Client: I have a 79-residue minibinder against a DUF952 domain-containing protein.

The target is: MVLYKILNEAPAEAAKDGSVPASTVLPLTPLDAKDGFIHLSTGDQLEGTLNAFFSDSTSVVLLYIDAPNSKESPILEGKTGNRPDSIIKWDWVESRKTYFAHIYGNLTNGDITKVVSITKSGARWENLDL

The starting design is: MKPASEMSEEERREFRRRVLRLAREFLAFNERRGRRVSPRRALRLVEEALEEVDGDDSYIWQLIFNRAAREGVIPRRFR

In silico complex, binder last:
């Protein structure tokens, strides 16, 4: 399945032009550093998250992350990132009344399949072309 | 969005307590990473976020960090 990391700008470590080794560890956002895990979104969660948290941004960068289809995983979880120390857990977020995917461990260049800039089409984030 | 002039006295006290708590956490987060941020700037960033969004602390933190990074108060990337 595809999961998304929302960034204000693309780090050099995310480049997919062959210049960055697959094992290169991506830097953390401030929120990920504070919380101790990397926040991800599903495609269905992007519009809500962007309007809640990135309302005053006109553009963002999406990292497309290839994650296991974890619907049958006993951890509610796939694994992504550097093995063996990186896992995806789906944590309940009470304020959103649903599960969000979090990476415990590192995110590496090799975990990223695509880097895309998206731009707000109007007063709010809507009609996302994923 | 409820302006301060429309808040009850108890609502104003609770709002101020939350502003102070989150500002202290923001300062501590930066201090643990060797960065000094002025208390006035921390208070402004937190107060502005809380006036705009009514949500739990996770909601507010993403907004605070996005704005702080845009203003150059913190780096956009951490190790």
């Amino acid at each position: 399945m595809v999961l998304y990391k929302i960034l204000n700008e693309a780090p050099a470590e995310a480049a997919k032009d062959g210049s960055v080794p697959a094992s290169t560890v991506l830097p953390l956002t401030p929120l990920d550093a504070k919380d101790g895990f990397i926040h991800l979104s599903t495609g269905d969660q992007l519009e809500g998250t962007l309007n809640a948290f990135f309302s005053d941004s006109t553009s963002v960068v999406l990292l497309y992350i290839d994650a296991p289809n974890s619907k049958e995983s006993p951890i509610l979880e796939g694994k992504t990132g550097n093995r063996p120390d990186s896992i995806i857990k789906w944590d309940w977020v009470e304020s959103r009344k649903t599960y969000f995917a979090h990476i415990y461990g590192n995110l590496t260049n090799g975990d990223i399949t695509k880097v895309v800039s998206i731009t707000k089409s109007g007063a709010r984030w809507e009609n996302l072309d994923l | 969005m409820k302006p301060a002039s429309e808040m009850s006295e108890e609502e104003r006290r609770e709002f101020r307590r939350r502003v102070l708590r989150l500002a202290r956490e923001f300062l501590a987060f930066n201090e643990r990473r060797g960065r000094r941020v002025s208390p006035r700037r921390a208070l402004r960033l937190v107060e502005e976020a809380l006036e705009e969004v009514d949500g739990d602390d996770s909601y507010i933190w993403q907004l605070i960090f996005n704005r702080a990074a845009r203003e150059g108060v913190i780096p956009r990337r951490f190790r």

How does it sit?

Consultant: Every structure and binding outcome here comes from computation rather than experiment. The binder's third helix lays Trp61, Gln62 and Phe65 across a patch formed by target Pro30, Leu31, Lys34, Phe53 and Phe54, while its Arg67 and Arg70 form salt bridges with target Asp56. In the binder's tail loop, Phe78 hydrogen-bonds to target Leu28, backbone to backbone. This design is our baseline.

Client: What affinity change is expected from glutamine 62 to valine, arginine 70 to lysine and arginine 77 to lysine?

Consultant: A large predicted decrease, with no reliable pose. In the baseline, Gln62 rests against target Leu31, Phe53 and Phe54, and the arginines pair with target Asp56 and Glu13. Lysine keeps the charge, but all three replacements have less reach, which may matter.

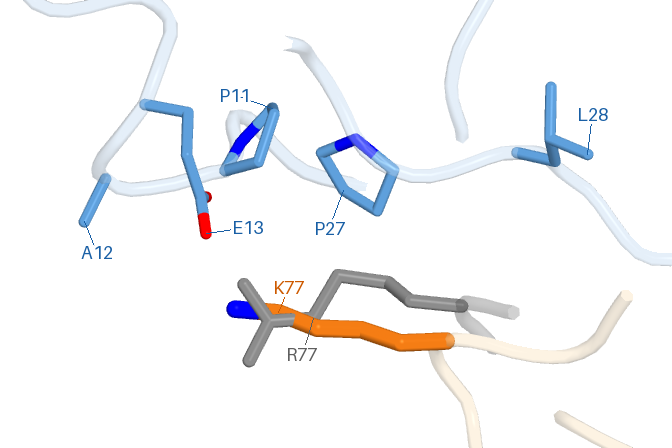
Arginine 77 to lysine, overlaid on the baseline pose near target Glu13 and Pro27, with the old side chain gray, the new orange and the target blue. Dashes in these pictures mark polar contacts in a single prediction; the description keeps to bonds found in a majority of the models.

Client: Does the mutant with phenylalanine 29 to arginine, arginine 33 to tryptophan and arginine 76 to histidine bind more tightly or more loosely?

Consultant: Far more loosely, by prediction, and its placement is uncertain. Binder Phe29 and Arg33, on the first helix, lie by target Lys34 and Ala33, while binder Arg76 meets target Glu9. An arginine replacing the ring could repel Lys34.

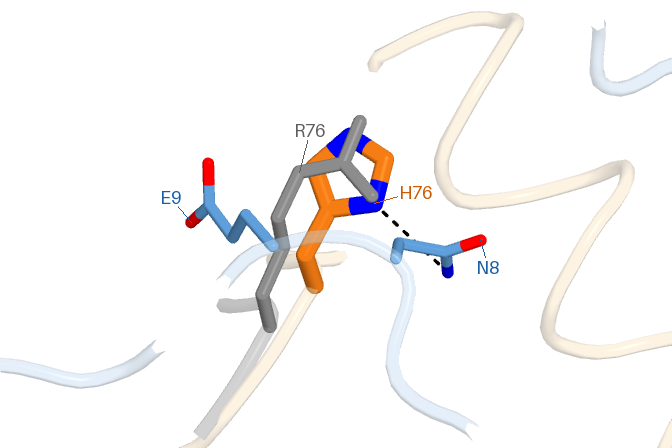
Arginine 76 to histidine, near target Asn8 and Glu9.

Client: Predict how aspartate 56 to glutamate, glutamine 62 to alanine and arginine 67 to glutamine affect complex formation.

Consultant: It is predicted to be strongly disfavoured, with no dependable arrangement. The binder's own Asp56, in a loop, hydrogen-bonds to target Ser95 in the baseline. Lengthening it may disturb that bond, while Ala62 offers less packing surface and Gln67 cannot form a salt bridge.

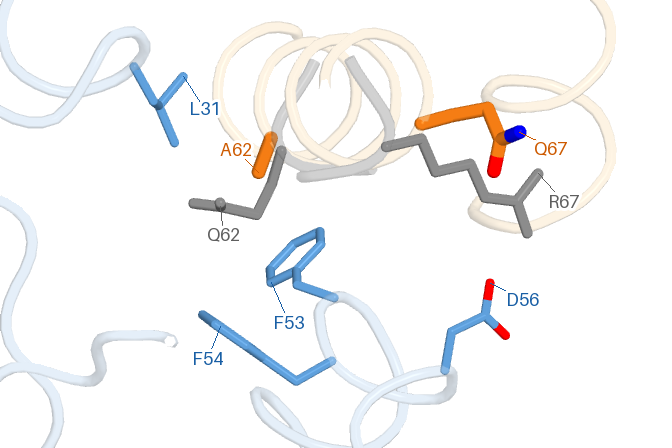
Glutamine 62 to alanine and arginine 67 to glutamine, near target Leu31, Phe53 and Asp56.

Client: With phenylalanine 65 to arginine, arginine 76 to lysine and arginine 77 to glutamate, should we expect improvement?

Consultant: No, expect a steep decline and no settled pose. Binder Phe65 covers target Pro30, Leu31 and Lys34, an unpromising place for positive charge. Glutamate at 77 could also repel target Glu13, the arginine's partner.

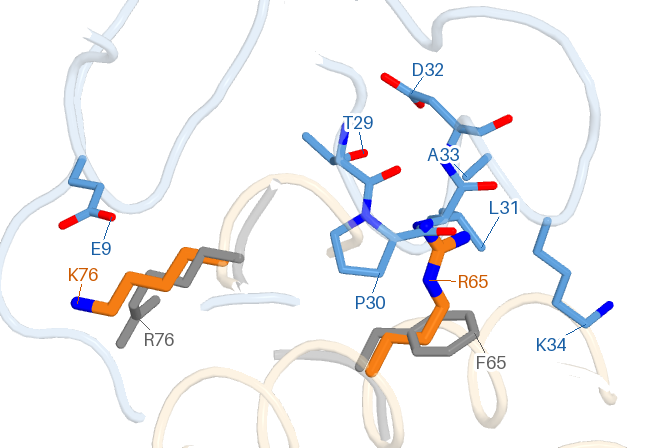
Phenylalanine 65 to arginine and arginine 76 to lysine, overlaid on the baseline pose near target Glu9, Pro30, Leu31 and Lys34.

Client: Is phenylalanine 29 to valine with arginine 76 to tyrosine likely to strengthen binding?

Consultant: No, predicted binding is far weaker, and the docking is unclear. Valine may be too short to reach target Lys34, and tyrosine removes a positive charge beside target Glu9.

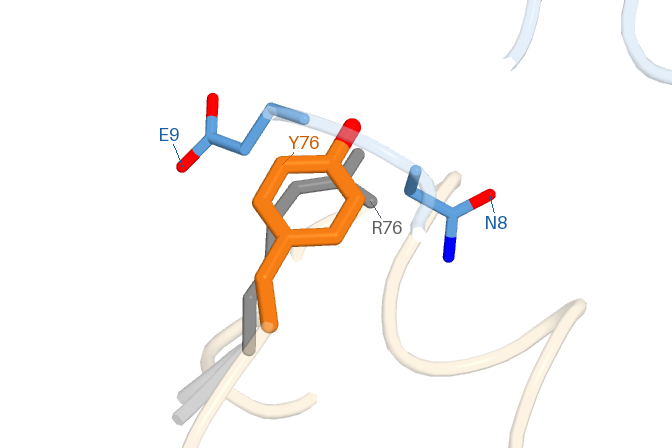
Arginine 76 to tyrosine, near target Asn8 and Glu9.

Client: How do serine 58 to threonine, phenylalanine 65 to histidine and arginine 67 to lysine affect the favourability of binding?

Consultant: It drops sharply in the prediction, leaving no trustworthy pose. All three sit on the third helix. Binder Ser58 only grazes target Phe53, so likelier causes are the more polar ring at 65 or an altered salt bridge at 67.

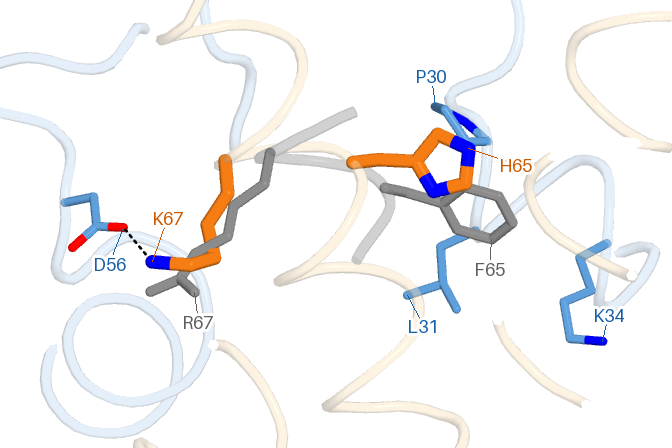
Phenylalanine 65 to histidine and arginine 67 to lysine, near target Pro30, Leu31 and Asp56.

Client: What affinity change is expected from leucine 45 to isoleucine, arginine 70 to alanine and proline 75 to serine?

Consultant: A large computed decrease, without a clear binding mode. Binder Leu45, on the second helix, has no lasting target contact, and Pro75 just brushes target Pro30. Alanine gives up a salt bridge and serine may loosen the tail, but the cause is unresolved.

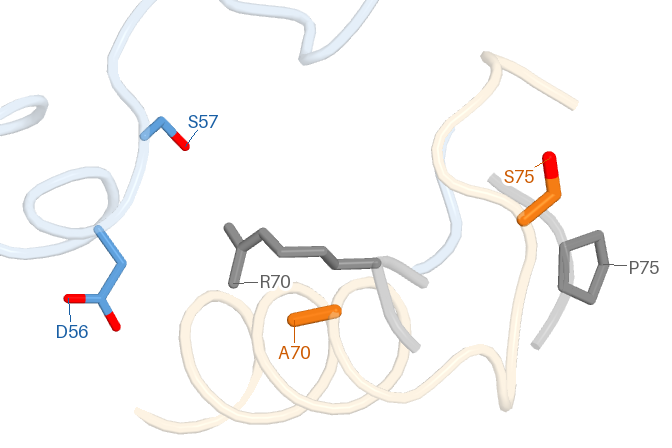
Arginine 70 to alanine and proline 75 to serine, with target Asp56 and Ser57.

Client: Does tyrosine 59 to glutamate with arginine 77 to tyrosine make binding tighter or looser?

Consultant: Tighter, as modelled, and this mutant becomes the baseline. Binder Tyr77 nestles among target Leu7, Pro11, Pro27 and Thr29 and hydrogen-bonds to the Glu9 backbone, while binder Arg79 takes over the Glu13 salt bridge. That largely nonpolar site plausibly suits a ring. On the third helix, Glu59 keeps target Phe53 and trades Arg96 for Ser95. Either substitution could contribute, despite lost hydrogen bonds to target Asn8 and Ser95.

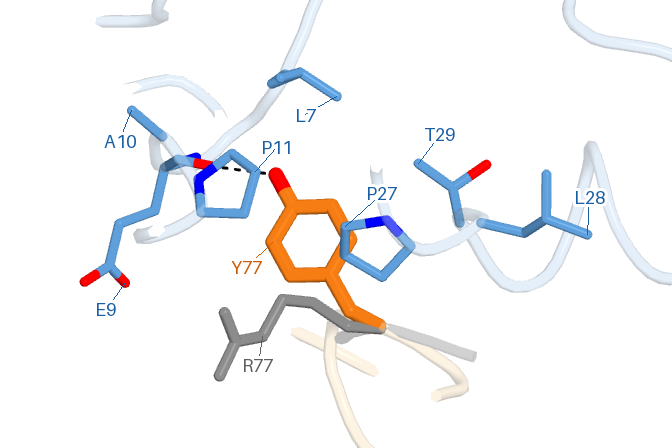
Arginine 77 to tyrosine, among target Leu7, Pro11, Pro27 and Thr29.

Client: Predict the effect of arginine 33 to asparagine and arginine 70 to tyrosine on complex formation.

Consultant: It is predicted to be about unchanged, so the baseline stays. Asn33 loses only a glancing contact with target Ala33. Tyr70 lies against target Asp56 and Ser57, perhaps offsetting the arginine's lost hydrogen bond to the Asp56 backbone. Binder Glu71 now sits near that aspartate's like charge.

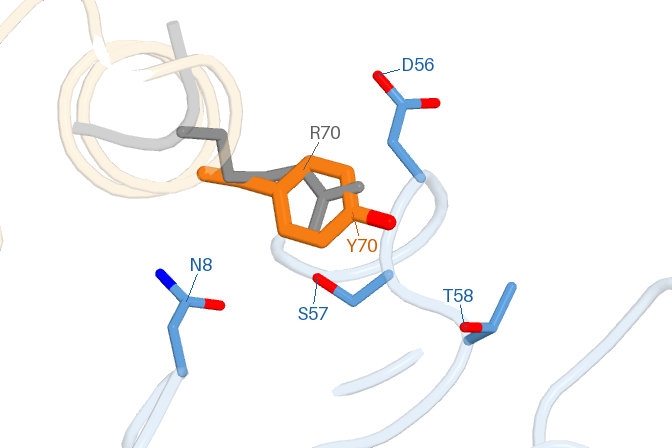
Arginine 70 to tyrosine, near target Asp56 and Ser57.

Client: If we introduce glutamine 62 to phenylalanine and leucine 63 to isoleucine, should the binder improve?

Consultant: No, expect no meaningful change. Phe62 keeps target Leu31 and Phe53 and adds His39, and neighbouring Ile63 engages Phe53 more fully. Losses elsewhere may cancel this: binder Asn66 leaves target Phe54, and binder Arg70 loses its hydrogen bond.

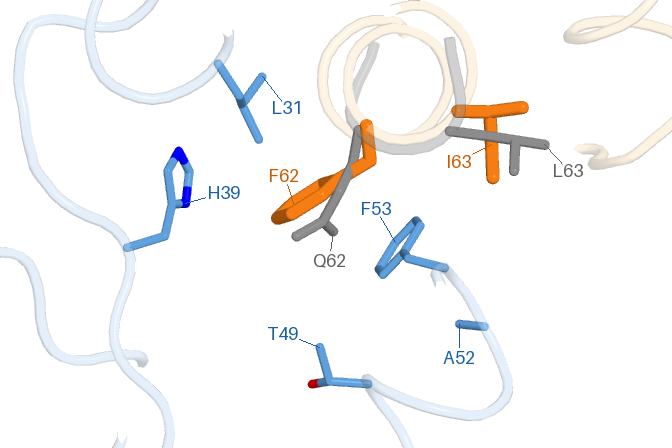
Glutamine 62 to phenylalanine and leucine 63 to isoleucine, near target Leu31, His39 and Phe53.

Client: Are phenylalanine 29 to tyrosine, aspartate 56 to arginine and arginine 70 to threonine likely to strengthen binding?

Consultant: No, they are predicted to weaken it greatly. Binder Phe29 presses against target Pro30, Ala33 and Lys34, whereas Tyr29 only skims the first two, perhaps because its hydroxyl fits poorly. Neither Arg56 nor Thr70 keeps a steady hold on the target.

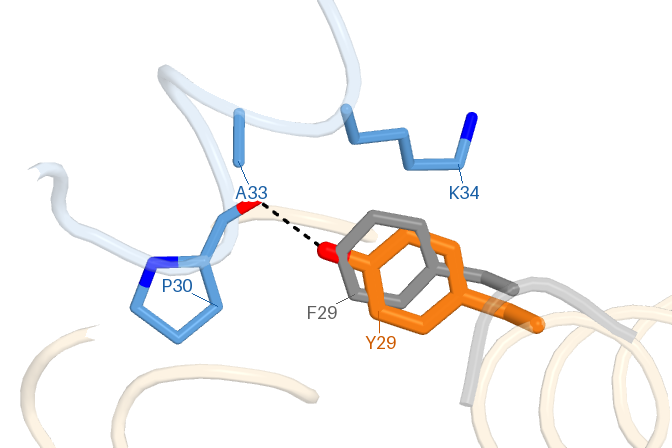
Phenylalanine 29 to tyrosine, near target Pro30, Ala33 and Lys34.

Client: How does binding favourability respond to arginine 33 to phenylalanine, phenylalanine 65 to valine and tyrosine 77 to arginine?

Consultant: Computed favourability falls steeply, and no convincing pose emerges. Position 33 is peripheral, so the likelier cost is removing two rings, one over target Pro30 and Leu31, the other by target Leu7 and Pro11.

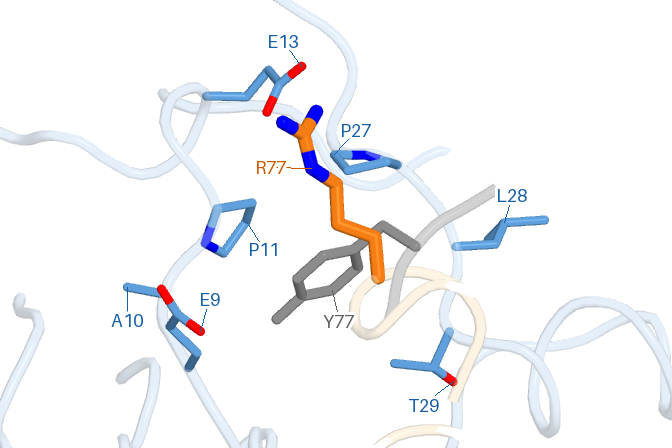
Tyrosine 77 to arginine, overlaid on the baseline pose near target Pro11, Glu13 and Pro27.

Client: What affinity change is expected from glutamate 59 to arginine, tyrosine 77 to phenylalanine and phenylalanine 78 to leucine?

Consultant: None to speak of is predicted. Phe77 fills the same site without the hydrogen bond, suggesting that the ring matters most. Leu78 loses target Ala33 but retains Pro30 and the backbone bond to Leu28. Arg59 still meets target Phe53, though near positively charged Arg96.

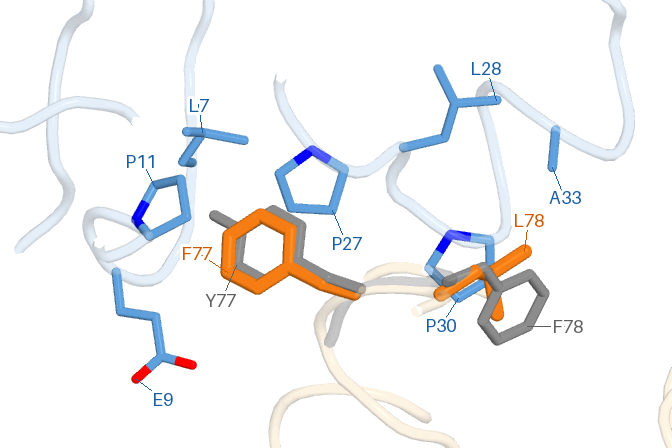
Tyrosine 77 to phenylalanine and phenylalanine 78 to leucine, near target Pro11, Pro27, Leu28 and Pro30.

Client: Does aspartate 56 to arginine with tryptophan 61 to arginine give tighter or looser binding?

Consultant: Much looser, by prediction. Binder Trp61 lies against target Lys34, and arginine replaces that broad ring with a like charge. This probably outweighs the new contacts between binder Arg56 and target Glu94 and Ser95.

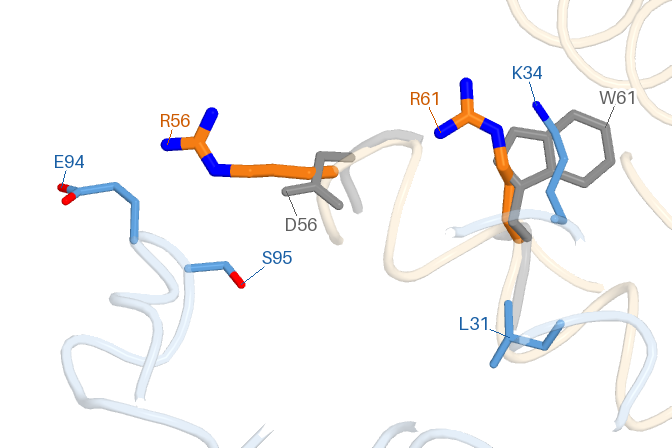
Tryptophan 61 to arginine and aspartate 56 to arginine, near target Lys34, Glu94 and Ser95.

Client: Predict what phenylalanine 29 to arginine and aspartate 56 to proline do to complex formation.

Consultant: It is predicted to be heavily disfavoured, with the binder's position undetermined. Arginine again replaces a ring beside target Lys34, and proline may distort the binder loop near target Ser95. Their effects cannot be separated.

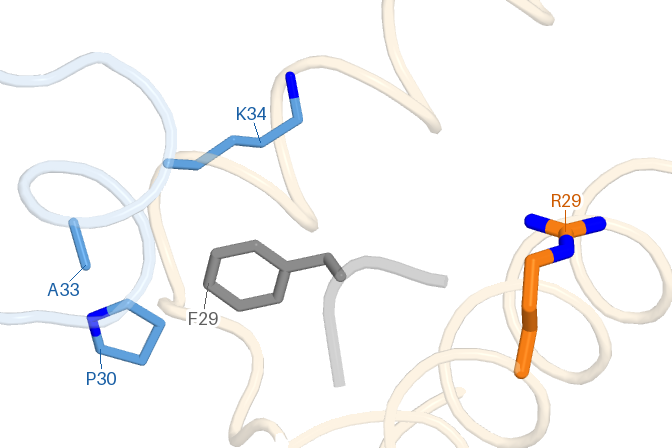
Phenylalanine 29 to arginine, overlaid on the baseline pose near target Pro30, Ala33 and Lys34.

Client: Should we expect improvement from asparagine 30 to phenylalanine, arginine 70 to alanine and glutamate 71 to arginine?

Consultant: Yes, improvement is expected, and this mutant becomes the baseline. Two previously unengaged binder positions join the interface: Phe30, on the first helix, meets target Pro30, and Arg71, on the third, forms a salt bridge with target Asp56. Ala70 gives up most of the arginine's contact. Added nonpolar packing and better charge matching may both help.

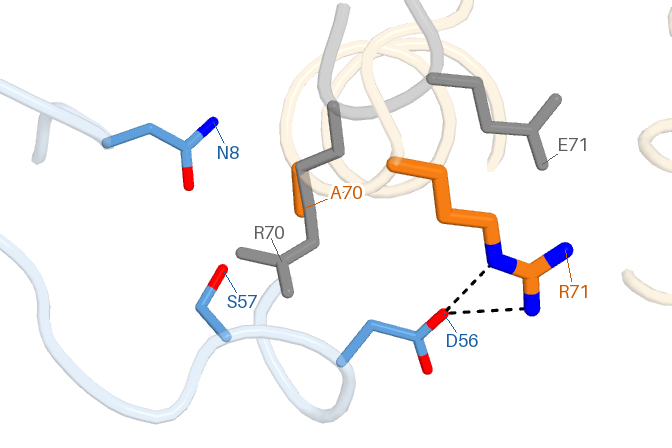
Arginine 70 to alanine and glutamate 71 to arginine, near target Asn8, Asp56 and Ser57.

Client: Is phenylalanine 30 to leucine with phenylalanine 78 to tyrosine likely to strengthen binding?

Consultant: No, weaker binding is predicted. Binder Leu30 no longer holds target Pro30, and Tyr78 keeps the backbone bond but loses target Ala33. Since Leu78 also loses Ala33 in a neutral mutant, position 30 seems the likelier cause.

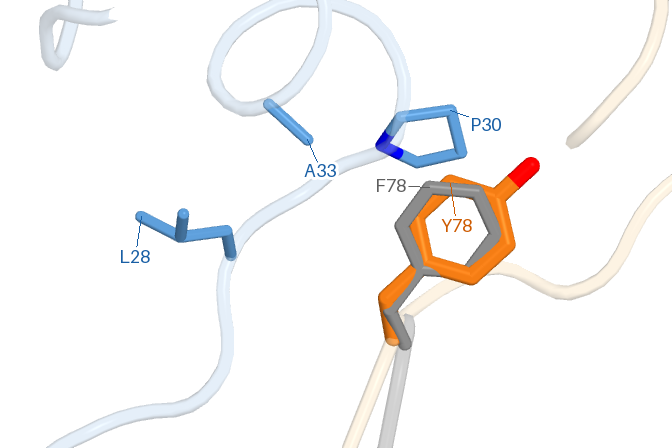
Phenylalanine 78 to tyrosine, near target Leu28, Pro30 and Ala33.

Client: How do phenylalanine 65 to glutamine and asparagine 66 to aspartate affect binding favourability?

Consultant: It goes far down, as computed. Binder Asn66 touches target Phe54, and aspartate adds hydrogen bonds to target Asn8, Asp56 and Ser57. Gln65 bonds to the target's Leu31 backbone but loses the ring's packing against Leu31 and Lys34. Polar groups must shed water to pair, so these bonds may not repay the lost nonpolar contact.

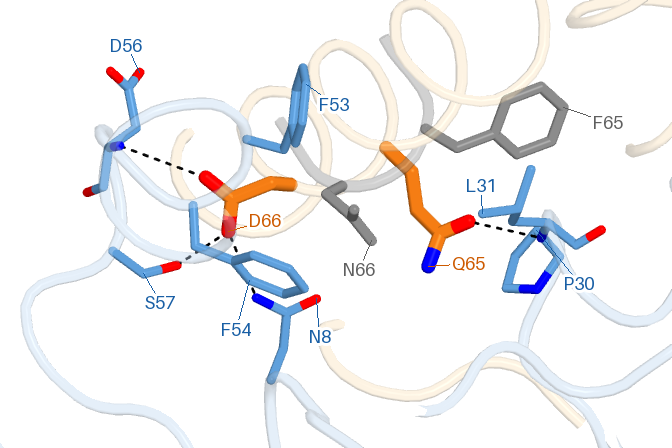
Asparagine 66 to aspartate and phenylalanine 65 to glutamine, near target Asn8, Leu31, Phe54 and Ser57.

Client: What affinity change is expected from phenylalanine 30 to tyrosine and tyrosine 77 to arginine?

Consultant: A predicted decrease. Binder Tyr30 only grazes target Pro30, and Arg77 leaves the ring's site without finding a lasting partner. The pose shifts and binder Phe78 loses its backbone bond, suggesting a less firmly anchored tail.

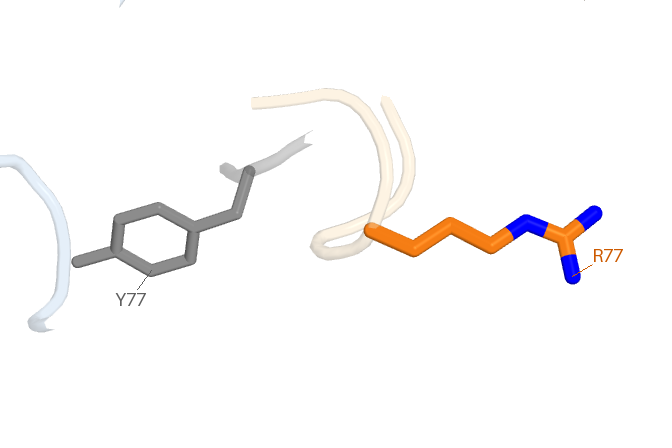
Tyrosine 77 to arginine, with the baseline binder overlaid on the mutant's pose.

Client: Which design comes out best, and what does this target want?

Consultant: The best carries Glu59 and Tyr77, plus Phe30, Ala70 and Arg71, and is predicted to bind far better than the start.

Its sequence is: MKPASEMSEEERREFRRRVLRLAREFLAFFERRGRRVSPRRALRLVEEALEEVDGDDSEIWQLIFNRAAARGVIPRYFR

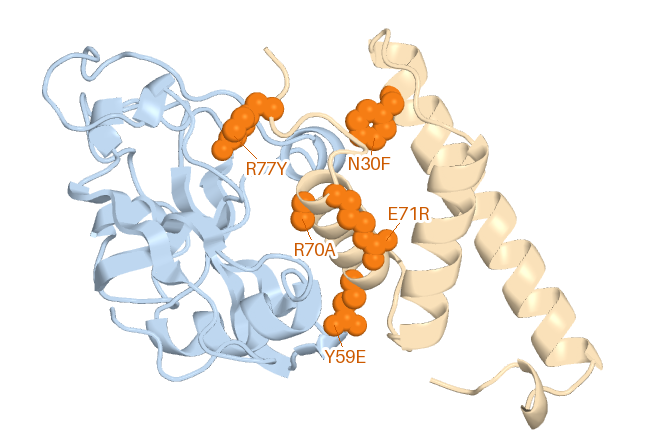
The final complex, with the target pale blue, the binder pale orange and side chains that differ from the start as orange spheres.

Consultant: The substitutions come in groups, so individual roles are inferred. The predictions favour nonpolar rings at binder positions 29, 30, 61 and 65, covering target Pro30, Leu31, Ala33 and Lys34. They favour tyrosine or phenylalanine at 77 against target Leu7, Pro11 and Pro27, a backbone bond from 78 to target Leu28, and arginines at 67 and 71 facing target Asp56. Binder positions 59, 62 and 63, around target Phe53, allow some variety, although both mutants that shrink 62 fare badly. The predictions argue against positive charge beside target Lys34, smaller or more polar residues at 29 and 30, and trading the ring at 65 for hydrogen bonds.